The target was the transposase IS200-like domain-containing protein of Candidatus Raymondbacteria bacterium RIFOXYD12_FULL_49_13.

Target sequence: MIHYNIHSFENTKPFLITPLALMCCENLMKCHAEKKIVIHAFCLMPNHLHLCVDGVFEKTKSVVDRWKSFTTHESWKHGWKGKLWQERYLPKEINSEKGESEVMEYVLWNPERAGLVSIWKEWPYWAEPPYGKIGWRKTGEAVSGLAPIETKT

Starting nanobody, numbered sequentially: QVQLVESGGRLVQTGGSLRLSCAASGDTSRITLMGWFRQAPGKEREFVAAILWSVGNTYYADSVAGRFTISRDNAKNTVALQMNSLKPEDTAIYYCAAGVRGPGRTLKKYWGQGTQVTVSS

A model of the two together, with the target as the first chain:
């Protein structure tokens, strides 16, 4: 499993823009559904993405880079200007089942740890695609109005 | 079930270094991660650093990345935070935290008492 931690350009907060955040999340789900990349879990924060994928860095890097480019171009349709993502990211390889579970939990718990929500499942921009668990899509309920909770300083 | 005891907080000058330590006791076999949070006067508690207990991966807030280092000693159930190049904005109460997975992937959090770090100019 590879853990990608991908920051926005200059640590801006583009993902406070609900349509932009949803576009990024839905495109990740599409990449998984089309088998371009196998996604174990992700969480989109206001200024970065945590992404856990199956495979090795050499095979997944090109898919992640194309996704970054695509979402940058699509972001301009939602009022973003210029670069969306930092050029550099630090992928980490995880080679044990216990380590994979720990990293996925760390990823999913991030909004609670950051104080954005009281319980991590209340954050909209997370998913576990193999299990059909999608934070912005509830069973029996499709709510596009679940915007990110206000960031407190 | 888990008790955390921090130590090492004190007054230091800008540019100085400090090492915090945290010892975990009680039912420590189910800890999945440990970390540090801080709370400055008039601010909410914020994340500083975390270490995953078995895999050993480390994570840092952007404000401390490259200056702070988290480490663990699993045999002693301790975590440490080495703080270098300290700035006045690092002044806060530093809390040790431990995470245990609960039912339905809920996060059970345990907190230490806090240790004061004061960075003077």
């Amino acid at each position: 499993m590879i853990h990608y931690n991908i920051h926005s350009f200059e640590n801006t907060k583009p993902f406070l823009i609900t349509p932009l955040a949803l576009m990024c999340c839905e495109n990740l789900m599409k990449c998984h559904a089309e088998k371009k990349i196998v996604i174990h879990a992700f969480c989109l924060m206001p200024n970065h993405l945590h992404l856990c994928v199956d495979g090795v860095f050499e095979k997944t890097k090109s898919v992640v880079d194309r996704w970054k480019s695509f979402t940058t171009h699509e972001s301009w349709k939602h009022g973003w200007k210029g670069k969306l993502w930092q050029e550099r990211y630090l992928p980490k390889e995880i080679n044990s089942e216990k380590g994979e579970s720990e990293v996925m939990e760390y990823v999913l718990w991030n909004p609670e740890r950051a104080g954005l929500v009281s319980i991590w499942k209340e954050w909209p921009y997370w998913a576990e695609p193999p299990y059909g668990k999608i934070g912005w899509r509830k069973t029996g309920e499709a709510v596009s109005g679940l915007a990110p909770i206000e960031t407190k300083t | 079930q888990v008790q955390l005891v921090e130590s090492g907080g004190r007054l230091v000058q800008t540019g100085g270094s400090l090492r915090l330590s945290c010892a975990a006791s009680g039912d420590t076999s189910r800890i999945t991660l440990m970390g540090w949070f801080r709370q400055a006067p008039g601010k909410e508690r914020e994340f500083v650093a975390a270490i995953l207990w078995s895999v050993g991966n480390t994570y840092y807030a952007d404000s401390v990345a490259g200056r702070f280092t988290i480490s663990r000693d699993n045999a002693k159930n301790t975590v440490a935070l080495q703080m270098n190049s300290l700035k006045p904005e690092d002044t806060a109460i530093y809390y040790c935290a431990a995470g245990v997975r609960g039912p339905g992937r809920t996060l059970k959090k345990y907190w230490g008492q806090g240790t004061q770090v004061t960075v003077s100019s």

All structures and binding changes were computed predictions, not measurements.

## Variant 1: Y59W

Y59, in the binder's CDR2, rested against target H3 and Y106. With tryptophan there, predicted affinity decreased sharply. No reliable binding arrangement emerged, so new contacts could not be assigned; the larger ring may not have fitted.

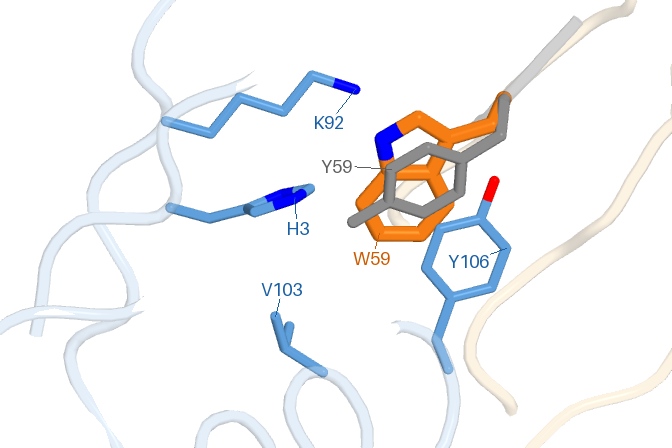
Y59W near target H3, K92, V103 and Y106, with the old side chain gray, the new one orange and target residues blue. Throughout, dashed lines are the polar contacts of just the one model drawn; the text counts only contacts that most of the models share.

## Variant 2: Y59L

Leucine replaced the same tyrosine beside target H3 and Y106. Computed binding went far down, and the nanobody's placement became uncertain. Leucine's shape may have suited this surface poorly despite its hydrophobicity.

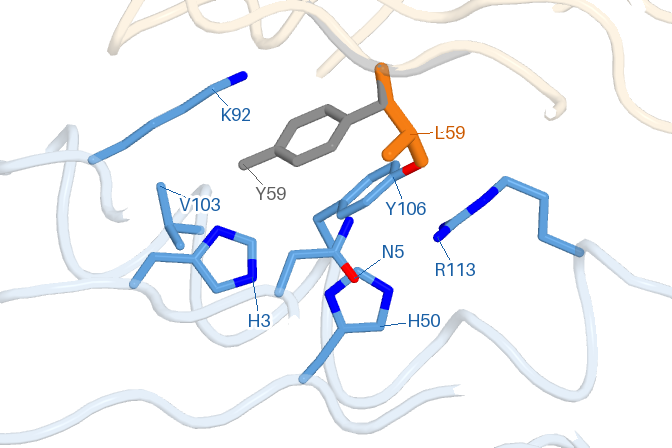
Y59L overlaid on the parent's pose, near target H3, Y106 and R113.

## Variant 3: S54I

S54 in CDR2 touched target K98 and made side-chain and backbone hydrogen bonds with target E102. The isoleucine variant was expected to be a much weaker binder. It gave no trustworthy complex, perhaps because a bulky branch replaced the hydrogen-bonding hydroxyl.

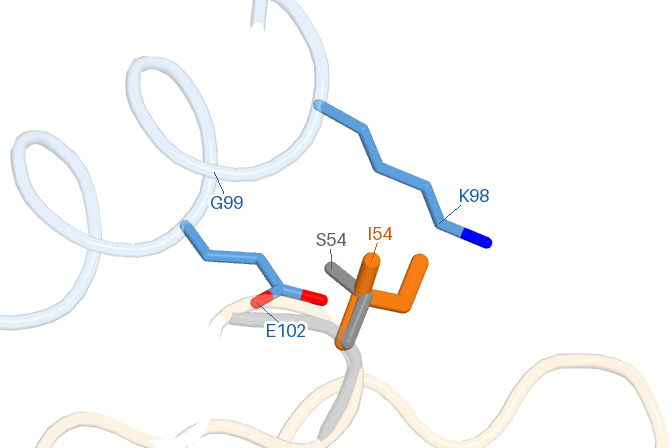
S54I overlaid on the parent's pose, beside target K98, G99 and E102.

## Variant 4: L52F

The binder's L52, also in CDR2, lay against E102, V103 and Y106 on a target helix. Phenylalanine came out far behind in the prediction. Docking was unresolved, possibly because the rigid ring crowded the helix.

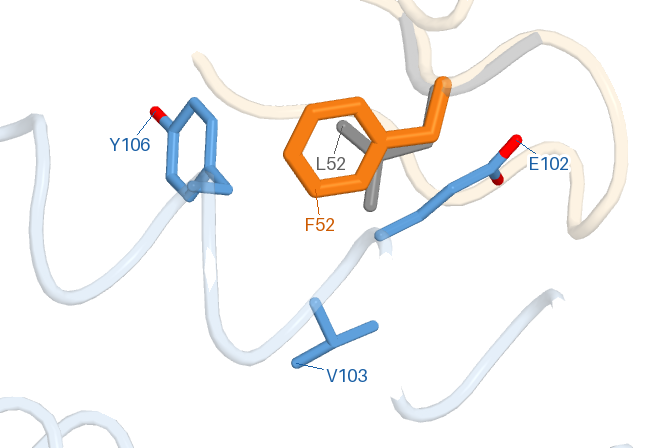
L52F superimposed on the parent's pose, with target E102, V103 and Y106.

## Variant 5: R105P

R105 in CDR3 formed a salt bridge with target E128 and backbone hydrogen bonds with target W109 and W120. Proline brought a large decrease in predicted affinity, leaving no dependable model. Losing the positive charge could explain this, and proline may also have distorted the loop.

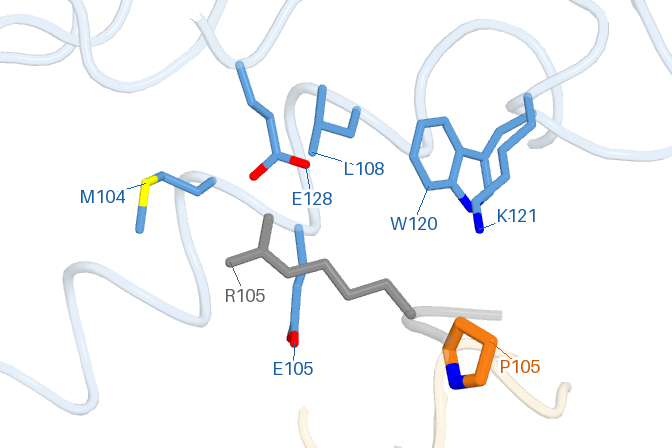
R105P overlaid on the parent's pose, near target L108, W120 and E128.

## Variant 6: R105L

Leucine took the place of the arginine paired with target E128. Computed binding went down steeply, with no clear placement. Since leucine lacks proline's backbone constraints, the missing charge and reach seemed the likelier shared cause.

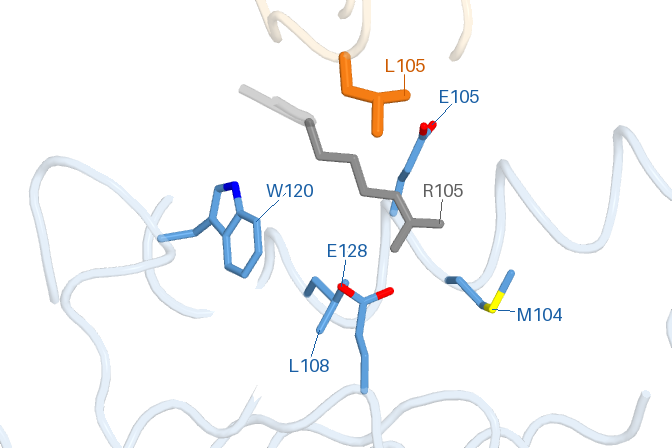
R105L superimposed on the parent's pose, near target M104, L108, W120 and E128.

## Variant 7: L52Y

Tyrosine replaced the CDR2 leucine that contacted target E102, V103 and Y106. A far weaker binder was predicted, and its contacts could not be read reliably. As with phenylalanine, an aromatic ring was probably too large here.

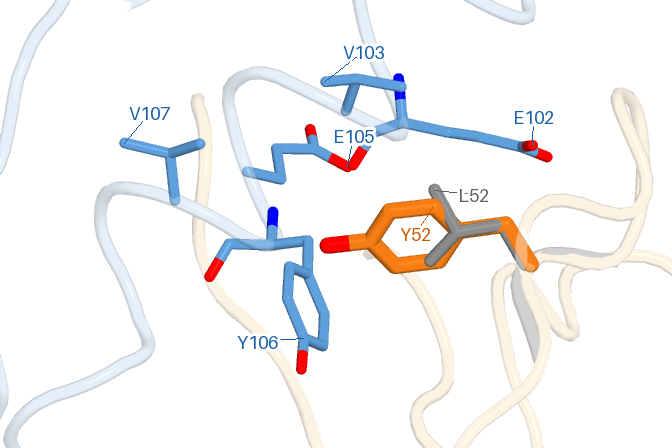
L52Y overlaid on the parent's pose, beside target E102, V103 and Y106.

## Variant 8: L107N

L107 in CDR3 leaned on target W109. Predicted affinity decreased greatly with asparagine, and the complex was poorly defined. A polar amide was presumably a poor substitute for leucine against the indole ring.

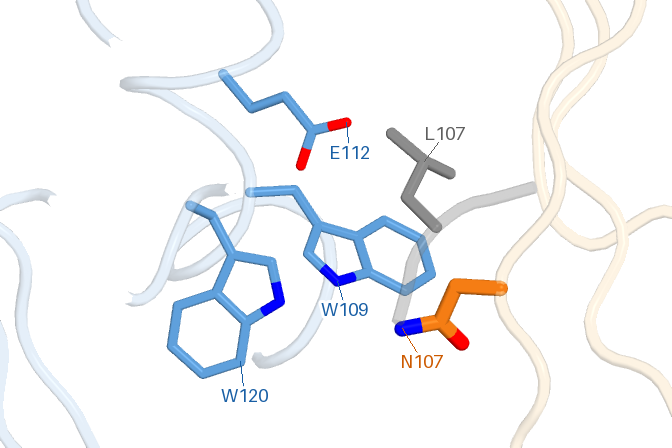
L107N laid onto the parent's pose, with target W109, E112 and W120.

## Variant 9: R105E

This replacement reversed the charge of the binder residue that bridged to target E128. The variant came out well behind in the prediction, without a credible bound arrangement. Repulsion between the glutamates may have added to the loss of the salt bridge.

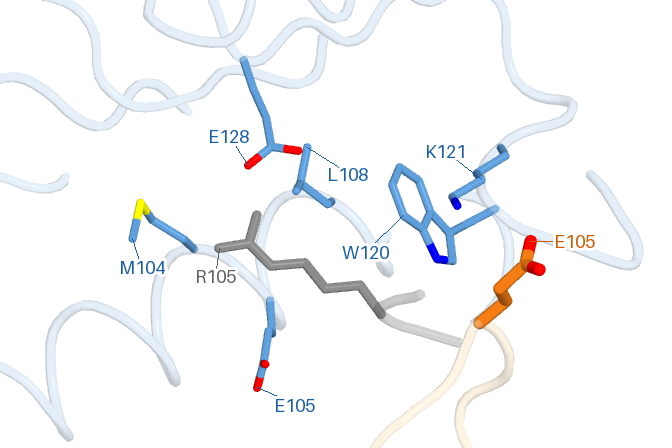
R105E overlaid on the parent's pose, near target W120, K121 and E128.

## Variant 10: S54H

Histidine replaced the binder serine that hydrogen-bonded to target E102. Computed binding went down heavily, and the contacts were uncertain. Histidine can also donate hydrogen bonds, so its size or geometry was the more plausible obstacle.

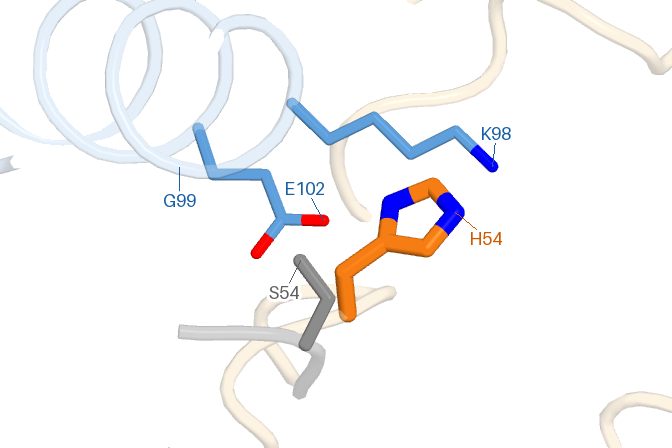
S54H beside target K98, G99 and E102.

## Variant 11: S54D

The same serine, next to target K98 and E102, became aspartate. Predicted affinity decreased markedly, and no convincing complex formed. The carboxylate may have repelled E102; together, the replacements here suggested a need for a small, neutral donor. The starting nanobody remained the parent sequence.

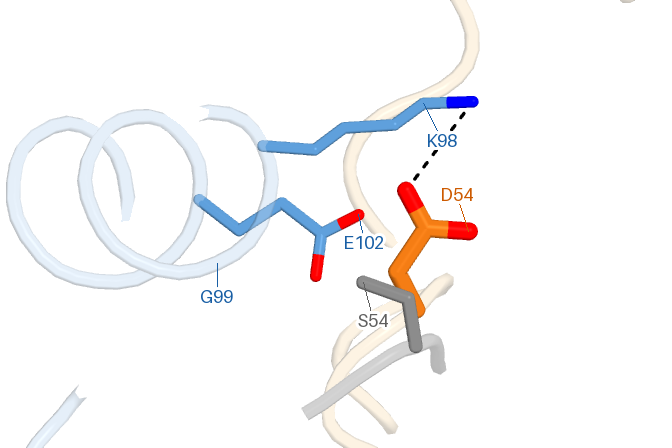
S54D with target K98, G99 and E102.

## Variant 12: N57W

N57 in CDR2 only grazed target K92, I94 and V103. With tryptophan, the nanobody was expected to be a much stronger binder, and this variant became the parent sequence.

W57 nestled against those residues and target H3, probably covering a largely nonpolar patch that asparagine had left open. Elsewhere, binder T32 gained a hydrogen bond to target E105, binder F37 met target W109, and binder R105 met target M104. Binder L52 lost contact with target E102, and the backbone hydrogen bonds from binder G104 to target K121 and from binder R105 to target W109 disappeared.

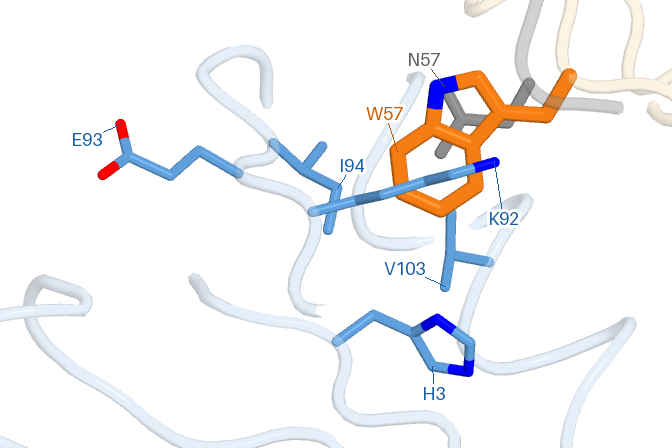
N57W among target H3, K92, I94 and V103.

## Variant 13: W57P

Proline replaced the new tryptophan lying across target H3, K92, I94 and V103. Computed binding went far below that of the parent sequence, and placement became unreliable. Proline probably could not span the patch and may have strained the CDR2 backbone.

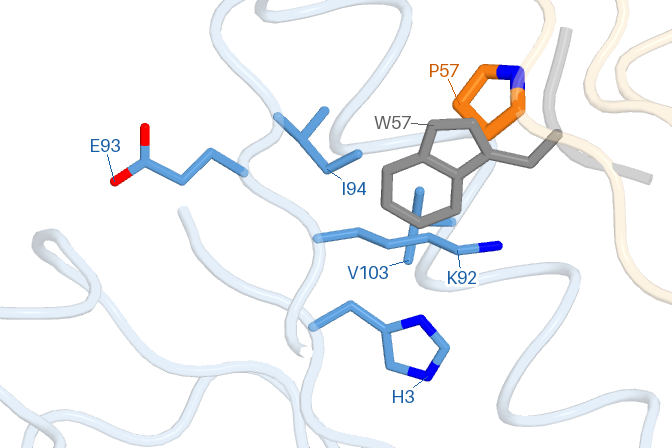
W57P near target H3, K92, I94 and V103.

## Variant 14: K109E

In the parent sequence, K109 of CDR3 touched target W109 and formed a salt bridge with target E112. Glutamate came out far behind in the prediction, so lysine stayed.

The nanobody shifted, with its E109 touching and hydrogen-bonding to target W109. Binder L33 gained contact with target Y106, while binder F37 moved from target W109 to P111 and A114. Binder F47 lost target R113, and binder R105 lost target L108. The new contacts apparently could not offset trading a salt bridge for like charges.

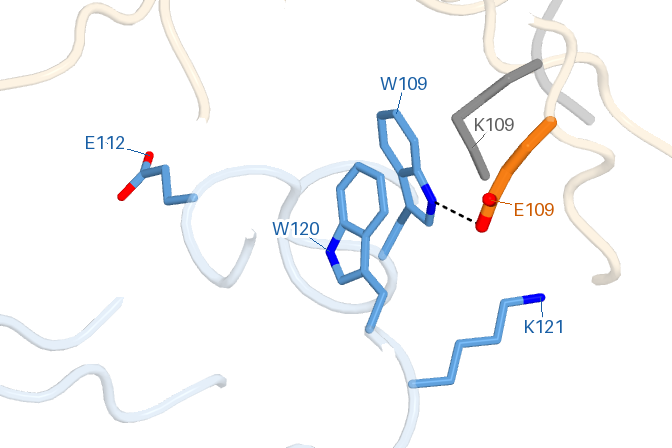
K109E near target W109, E112, W120 and K121.

## Variant 15: Y59I

With W57 in place, the binder's Y59 contacted target Y106 but no longer H3. Predicted affinity increased with isoleucine, making N57W+Y59I the parent sequence.

I59 kept the contact with target Y106 and added target R113. Binder T32 lost its hydrogen bond to target E105, and binder K109 no longer touched target W109. Isoleucine's branching may have fitted better than leucine's, or W57's coverage of target H3 may have made tyrosine dispensable. Leucine had been tried on a different parent, so these explanations could not be separated.

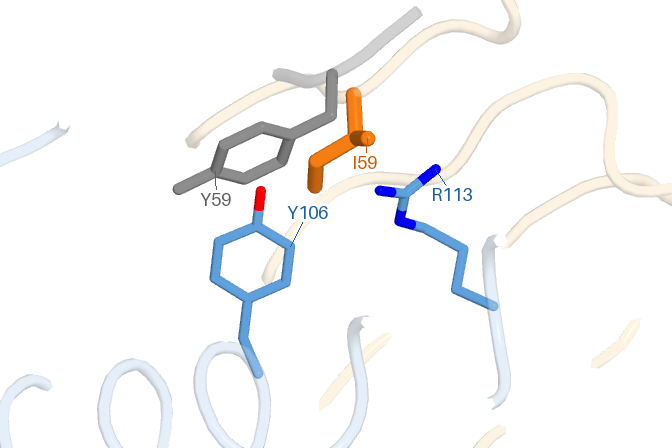
Y59I beside target Y106 and R113.

## Variant 16: R101P

R101 in CDR3 lay against target E105 and formed a salt bridge with it. Computed binding went up with proline, and the replacement was kept.

P101 hardly reached target E105, while binder T32 regained its hydrogen bond to that residue. The contacts alone did not explain the gain; proline may have steadied CDR3 in a suitable shape.

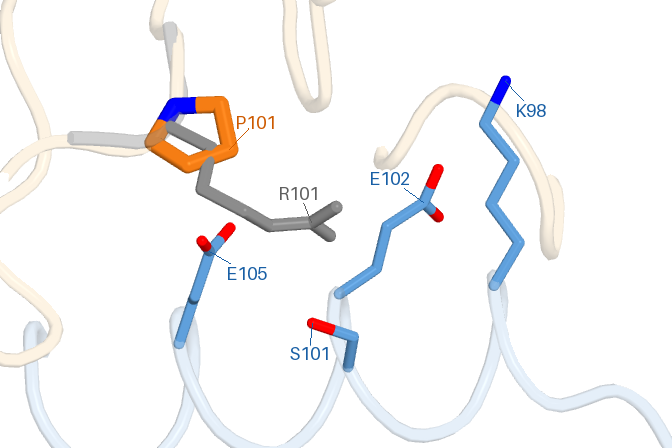
R101P near target K98, S101, E102 and E105.

## The resulting design

N57W+Y59I+R101P was the best design overall, far ahead of the start in predicted affinity and with a confidently modelled interface.

Final sequence: QVQLVESGGRLVQTGGSLRLSCAASGDTSRITLMGWFRQAPGKEREFVAAILWSVGWTIYADSVAGRFTISRDNAKNTVALQMNSLKPEDTAIYYCAAGVPGPGRTLKKYWGQGTQVTVSS

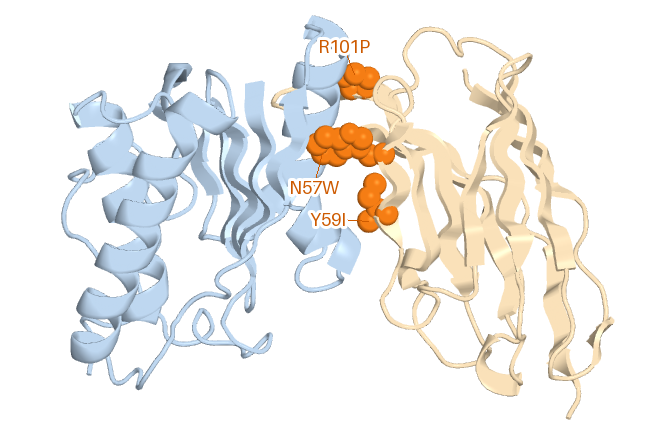
The final complex, with the target pale blue, the binder pale orange and the side chains of N57W+Y59I+R101P as orange spheres.

## What the predictions favored

The predictions favored a binder that covered the target's helical surface from K98 to R113 and reached the neighboring strands. In CDR2, that meant a large aromatic at 57 against target H3, K92, I94 and V103, accompanied by isoleucine at 59 against target Y106 and R113. Leucine suited position 52, and a small serine suited 54, which joined binder V55 in backbone hydrogen bonding with target E102.

Hydrophobic binder residues L33, F37, F47 and L107 surrounded target W109, although only L107 was varied. Positive side chains were preferred at binder 105 and 109, opposite target E128 and E112. The salt bridge at binder 101 was dispensable: proline did better there, with binder T32 hydrogen-bonding to target E105.

In the binder, the predictions disfavored aromatic rings at 52, bulky or acidic residues at 54, proline at 57, a polar amide at 107, loss of arginine at 105 and charge reversal at 109. Tryptophan and leucine at 59 were also disfavored, at least without W57.